The starting design is a 118-residue nanobody modelled against a NodB homology domain-containing protein from Bacteria candidate phyla.

Target sequence: MQFLTSWDDGYVLDLKVADLLDRYNTKGTFYICPHAQHSAEMMTEKQIQDLSHRHTIGAHSLSHPHLTLISKERATEEIRGSKQWVEEVTGKPCTMFCYPYGAVNPQIRDLVKESGFTGARTTKDLEFSAPDPFLQPITLQIFPFPYRRRLQLSWKVLDPLGPLRARYLRLQRLKTPHSAMGSWMALAKYLYGYSKETNQPFFHLYGHSREIEMYGMWGELEEFLSYVHKNS

Starting design: QVQLVESGGGLVQPGGSLRLSCVDSRSLLADAWSNWYRQAPGKERELVAALSEDDDPAYADSVKGRFTISRDNAKNTVYLQMRDLKPEDTAVYYCNLYDYSNLDNQPWGQGTQVTVSS

Backbone model:
């Protein structure tokens, strides 16, 4: 059973994730979107190059569009341009792609494959294997669970248990005890134990460093990495 | 095979409204992205609305502000509420569910015709 981690968007806080991963002898894949329309501080090209000596750098499109809602020509530019951009910055082959928003369909999956990637990651969670290397799921995102935190003004403010509600049926299929649904840490430890006891190919932790900062979850990340390190 | 049944299409005047429904007999809605596509005669099928597993919607620019995607997992149904319809919205509308464990096994339904003319 492999322990995998991946981190999206290329924020400067990804360096804090990388330092934590290094402390617990864990590798990560960092998916970079160089021209995303964010006000948040992004890693410089030098920082990304330096990070590439410790961890894997993947591509996350150029501008973070919903690839399934744009023309094939624009999607090609976003996908292939991001591969080229990463290779120019790191001086290394870029073999992994991550779909912005997790948005994919057969045409986009095939376009990523035709663009010379060897695999691609989605956002499908509660999964432990990847039969299609271009539809690699994750096991668990680090994010507020079972309750939303720091809600924005939106319809989601009226659905504070949305994270649990969206996952409850799948968690039941995994025979998840209700006690493990009470916190992110309890769920993370249960799913890690499940992956080991059932000999799953991987446990894949994923997240966004800005969200970890925003929700105050650095402690959970470190505790879980320590837990995995002690139990591996 | 996935059994997806679209309904709710018809003939409407410009500015009118329709609500399309898509029923999934396999009960895969909670595990999948829900999508509405359309195909006008002589054109390629295009995505017009998508809804993630976390109920995050996305829309094509041509329909933003006029179309709303939603779902009811208890009824295994995905909806497309269409308002302020225009002649260029005339197409066959298809729903599709993407279970990312195997995209190649996600067949199309038969679709429902929407015709916008005065």
């Amino acid at each position: 059973m492999q322990f995998l981690t991946s981190w999206d968007d290329g924020y400067v806080l990804d360096l804090k994730v990388a330092d934590l991963l290094d402390r617990y002898n864990t590798k990560g894949t960092f998916y970079i979107c160089p021209h995303a329309q964010h006000s948040a501080e992004m890693m410089t090209e030098k920082q990304i190059q330096d990070l590439s000596h410790r961890h894997t750098i993947g591509a996350h499109s150029l501008s973070h569009p919903h690839l399934t809602l744009i023309s094939k020509e624009r999607a090609t530019e976003e996908i292939r341009g991001s591969k080229q951009w990463v290779e120019e910055v790191t001086g290394k082959p870029c073999t992994m792609f991550c779909y912005p928003y997790g948005a994919v369909n057969p045409q986009i999956r095939d376009l990523v494959k035709e663009s010379g990637f060897t695999g691609a990651r989605t956002t499908k969670d509660l999964e432990f294997s990847a039969p299609d290397p271009f539809l690699q799921p994750i096991t668990l995102q680090i994010f507020p669970f079972p309750y939303r935190r720091r809600l924005q003004l939106s319809w989601k403010v009226l659905d504070p248990l949305g994270p649990l509600r969206a996952r409850y049926l799948r968690l039941q299929r995994l025979k998840t005890p209700h006690s493990a649904m009470g916190s992110w840490m309890a769920l993370a430890k249960y799913l890690y134990g499940y992956s080991k006891e059932t000999n799953q190919p991987f446990f894949h932790l994923y997240g966004h460093s800005r969200e970890i900062e925003m929700y105050g979850m650095w402690g959970e990340l470190e505790e879980f990495l320590s837990y995995v390190h002690k139990n591996s | 095979q996935v059994q997806l049944v679209e309904s709710g299409g018809g003939l409407v005047q410009p500015g009118g409204s329709l609500r399309l429904s898509c029923v999934d007999s396999r009960s895969l809605l909670a595990d999948a992205w829900s999508n509405w596509y359309r195909q006008a005669p002589g054109k390629e099928r295009e995505l017009v609305a998508a809804l993630s597993e976390d109920d995050d919607p996305a829309y094509a620019d041509s329909v933003k502000g006029r179309f709303t995607i939603s779902r009811d997992n208890a009824k295994n149904t995905v909806y497309l509420q269409m308002r302020d319809l225009k002649p260029e919205d005339t197409a066959v509308y298809y729903c599709n569910l993407y279970d990312y464990s195997n995209l190649d096994n996600q067949p199309w339904g038969q679709g429902t015709q929407v015709t916008v003319s005065s």

Residues are numbered sequentially along each chain, not by an antibody scheme. All structures, and all gains, losses and neutral effects, are computational estimates rather than measurements.

The binder's Asp31 in CDR1 pairs with target Arg173, while its Asp54, Asp55 and Asp56 in CDR2 pair with target Arg167, Arg165 and Lys156. Binder Trp33 rests on target Gly102 and Ala103, and framework Leu47 on target Thr68 and Leu69. CDR3 covers the target's Val104 to Pro106 and reaches its Arg109, Thr122, Lys124 and Leu135.

## Candidate 1: Y100D

In CDR3, Tyr100 hydrogen-bonds to the backbone of target Gly102 and lies against Val104, Thr122 and Lys124. Binding is evaluated for Y100D, which is predicted to hurt it badly. No reliable pose emerges, so the new contacts are unknown. Aspartate probably cannot cover the surface the ring does, even with a lysine nearby.

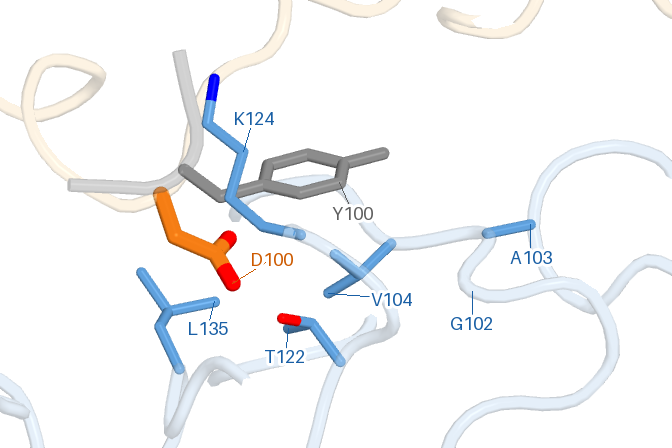
Y100D overlaid on the earlier pose, with the old side chain gray, the new one orange and target residues, including Gly102, Thr122 and Lys124, blue. Throughout, dashed lines are the polar contacts of just the one model drawn; only those that persist from model to model count as bonds in the text.

## Candidate 2: D56S and D104F

Binder Asp56 and Asp104 form salt bridges with target Lys156 and Arg109. Comparing D56S plus D104F with the starting design gives the start a large predicted advantage. The candidate cannot be placed with confidence. Removing both charge pairs is a plausible cause, though their shares cannot be separated.

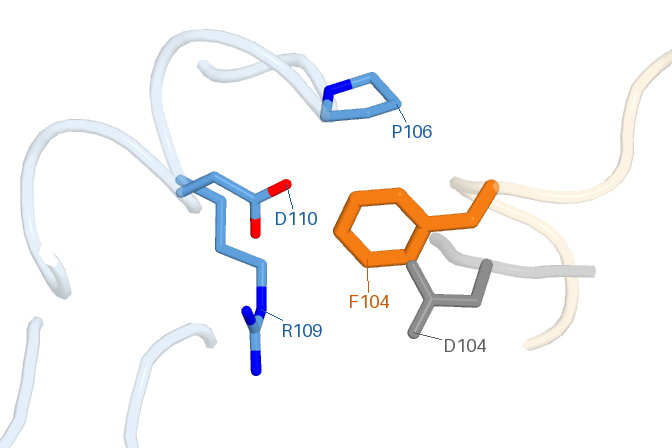
D104F beside target Pro106, Arg109 and Asp110.

## Candidate 3: D56R

D56R reverses the CDR2 charge that faces target Lys156. It is flagged for a possible large loss of predicted affinity. The pose is again uncertain, but arginine would presumably repel the lysine that aspartate attracts.

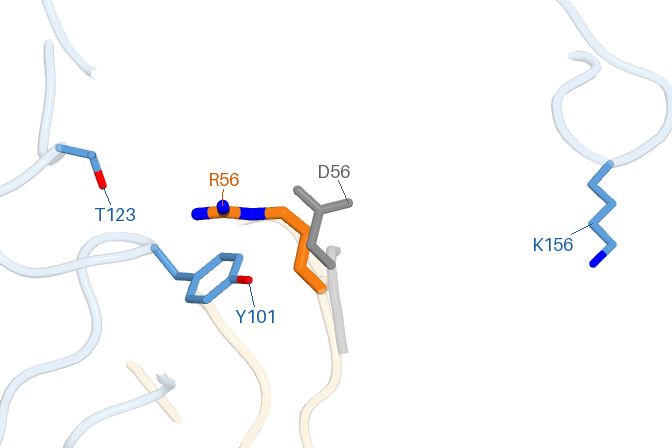
D56R with target Tyr101, Thr123 and Lys156.

## Candidate 4: L103F

Leu103 in CDR3 touches target Asn105, Pro106 and Leu135. On evaluation, L103F helps modelled binding, and this becomes the best design so far. Phenylalanine keeps those partners and adds target Val104 and Arg109. The broader packing likely outweighs binder Tyr100 losing touch with Val104.

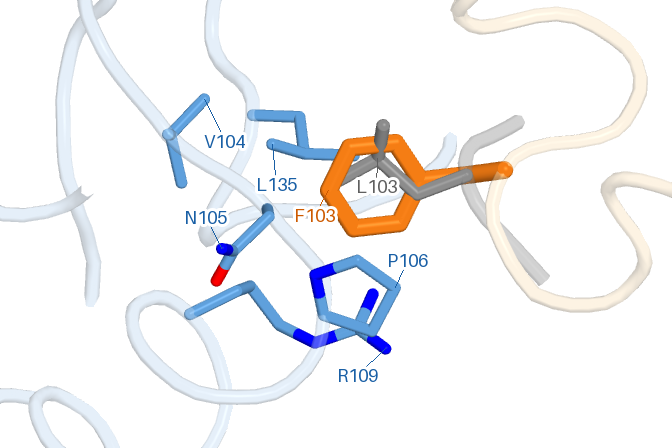
L103F among target Val104, Asn105, Pro106, Arg109 and Leu135.

## Candidate 5: Y59N

Tyr59 in CDR2 only grazes target Leu69. Between Y59N and the best design so far, the predicted advantage goes to the latter.

Asparagine grazes the same residue, but CDR3 contacts shift. Binder Asp104 loses target Arg109, binder Tyr100 trades target Lys124 for Val104, and binder Asp99 pairs with that lysine. The ring at 59 may therefore support the interface indirectly.

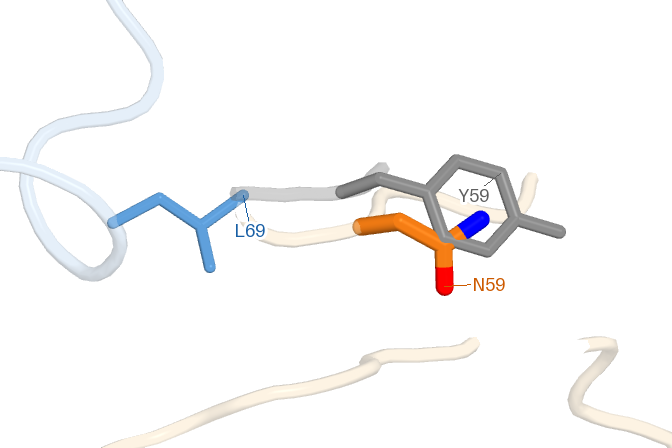
Y59N near target Leu69.

## Candidate 6: Y59F

Y59F removes just the hydroxyl from the same binder tyrosine beside target Leu69. It registers as possibly neutral for predicted affinity and is not kept. The faint contact persists, suggesting that the ring matters here and the hydroxyl is dispensable.

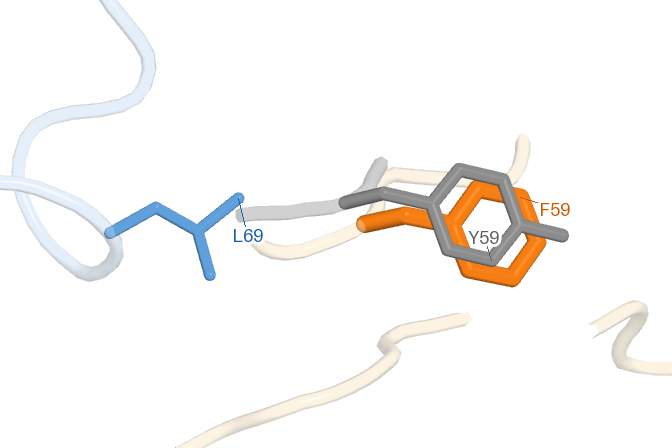
Y59F near target Leu69.

## Candidate 7: Y100D

With L103F in place, binder Tyr100 rests on target Thr122 and Lys124. Y100D is evaluated in this setting and sharply hurts predicted binding. Once more there is no trustworthy pose, so the tyrosine seems important even with fewer partners.

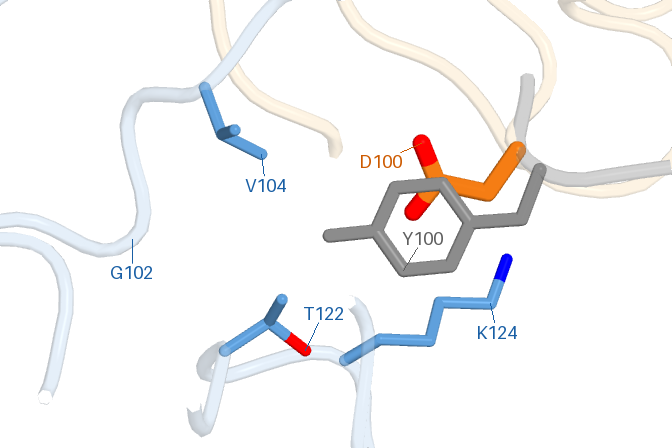
Y100D overlaid on the earlier pose, with target Gly102, Val104, Thr122 and Lys124.

## Candidate 8: D55I

Asp55 in CDR2 pairs with target Arg165. Set against D55I, the best design so far holds the advantage in computed binding.

Isoleucine meets target Tyr101, and binder Glu53 takes over the arginine. Binder Asp31 gains target Arg170 but loses its backbone hydrogen bond to Lys124, while binder Tyr100 bonds to target Gly102 again. Apparently these adjustments do not make up for the original salt bridge.

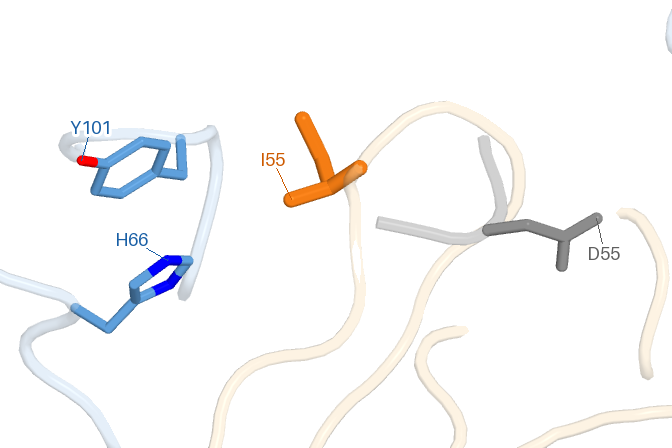
D55I with target His66 and Tyr101, the old binder overlaid on the new pose.

## Candidate 9: A58G

Ala58 in CDR2 sits against target His66. The prediction flags A58G as a possible affinity loss. Glycine only brushes target His66 and Leu69. Deleting the methyl group probably costs a snug contact and may loosen the backbone.

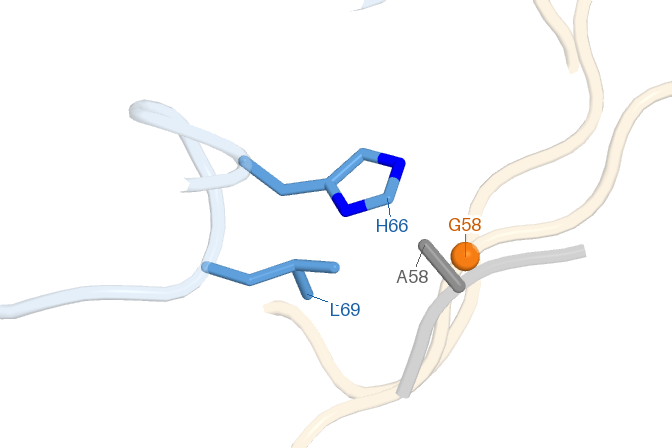
A58G beside target His66 and Leu69.

## Candidate 10: Y98F

Tyr98 in CDR3 lies on target Asn105 and Pro106. When evaluated, Y98F helps predicted binding, and it joins L103F in the best design so far.

The new ring merely skims target Val104, and binder Asp31 loses its backbone hydrogen bond to target Lys124. The contacts do not explain the gain.

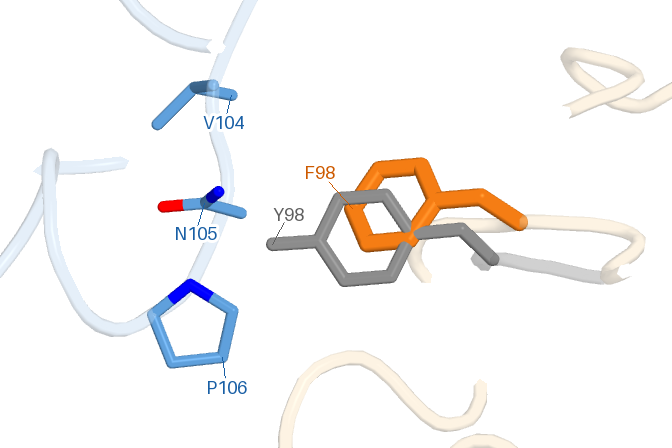
Y98F with target Val104, Asn105 and Pro106.

## Candidate 11: A58G and S101D

Binder Ala58 touches target His66, whereas Ser101 in CDR3 has no lasting partner. For A58G plus S101D versus the best design so far, predicted binding favors the existing design.

Binder Gly58 barely reaches target His66 and Leu69, binder Asp101 grazes target Lys124, and binder Trp33 gains target Tyr101. Since A58G also loses alone, the added acid seemingly fails to rescue it.

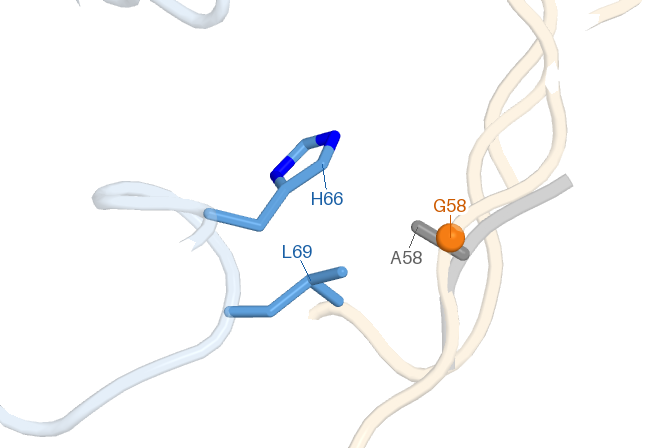
A58G with target His66 and Leu69.

## Candidate 12: F103Y

Binder Phe103 contacts target Val104, Asn105, Pro106, Arg109 and Leu135. F103Y draws a flag for a possible steep drop in computed affinity.

Tyrosine loses the first two partners, and binder Asp104 loses its salt bridge to target Arg109. Binder Phe98 settles on target Val104 and binder Asp31 regains its bond to target Lys124. The hydroxyl may be hard to accommodate where nonpolar side chains fit.

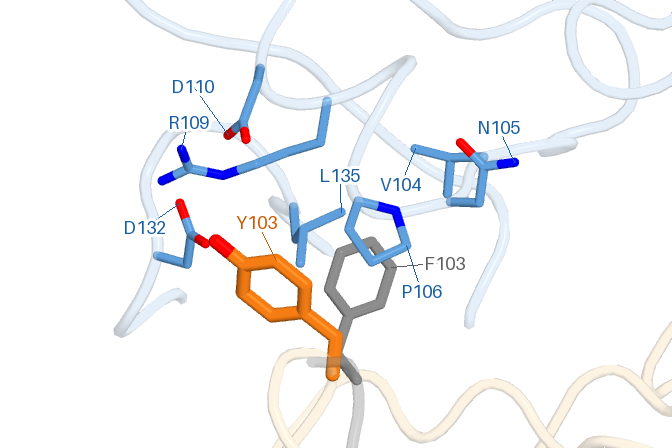
F103Y among target Val104, Asn105, Pro106, Arg109 and Leu135.

## Candidate 13: W33Y and D104S

Binder Trp33 now rests on target Ala103, and binder Asp104 pairs with target Arg109. Evaluated together, W33Y and D104S are predicted to hurt binding severely.

The tyrosine hydrogen-bonds to the backbone of target Tyr101 and covers Gly102 and Ala103. The serine finds no stable partner, and binder Phe103 loses target Val104. The smaller ring, the missing charge or both could be responsible.

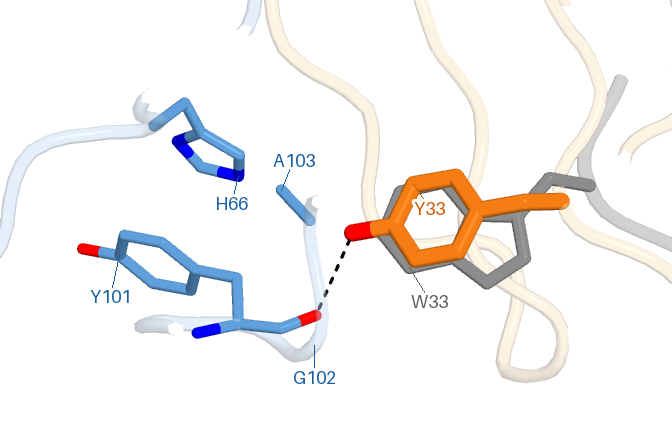
W33Y with target His66, Tyr101, Gly102 and Ala103.

## Candidate 14: D31E and F103I

Binder Asp31 now pairs with target Arg170 and Arg173, while binder Phe103 spans target Val104 to Pro106, Arg109 and Leu135. Against the best design so far, D31E plus F103I takes the predicted advantage, and both are kept.

Glutamate retains only target Arg173, and isoleucine holds target Pro106, Arg109 and Leu135. Binder Phe98 now presses on target Val104. The CDR3 side chains may share this surface better, but neither replacement can be credited alone.

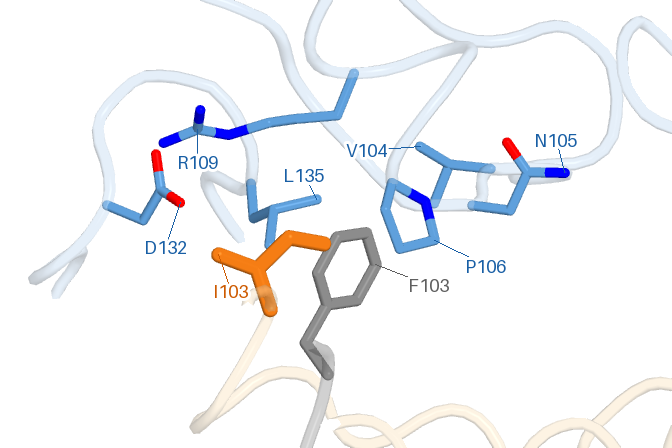
F103I among target Val104, Asn105, Pro106, Arg109 and Leu135.

## The resulting design

The best design overall carries D31E, Y98F and F103I. Its predicted binding is far better than the start's, and its interface is modelled with confidence.

Final sequence: QVQLVESGGGLVQPGGSLRLSCVDSRSLLAEAWSNWYRQAPGKERELVAALSEDDDPAYADSVKGRFTISRDNAKNTVYLQMRDLKPEDTAVYYCNLFDYSNIDNQPWGQGTQVTVSS

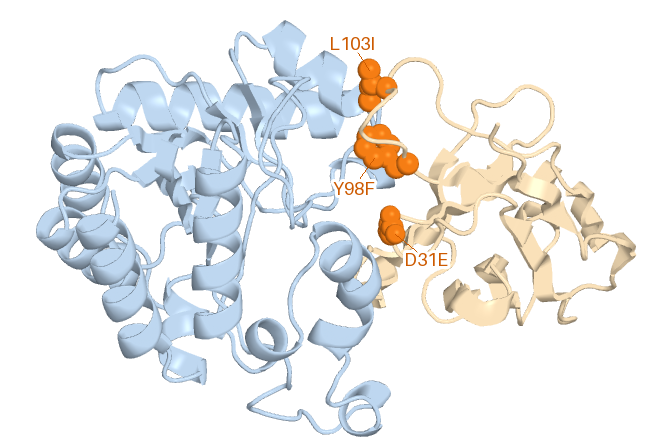
The final complex, with the target pale blue, the binder pale orange and the side chains changed by D31E, Y98F and F103I as orange spheres.

## What this target wants

The predictions favor acids at binder positions 31, 54, 55 and 56, facing target Arg173, Arg167, Arg165 and Lys156. Single replacements support this at 55 and 56. In CDR3 they favor Tyr100 against target Thr122 and Lys124, with Phe98 and a nonpolar residue at 103 covering the patch around target Pro106 and Leu135. Binder Trp33, Leu47 and Ala58 supply further packing, and either tyrosine or phenylalanine serves at 59.

The predictions argue against aspartate at binder position 100, arginine at 56, isoleucine at 55, glycine at 58, asparagine at 59 and tyrosine at 103. Replacing binder Asp104 is less clearly harmful: it changes only alongside other replacements, and its salt bridge is absent from the final interface.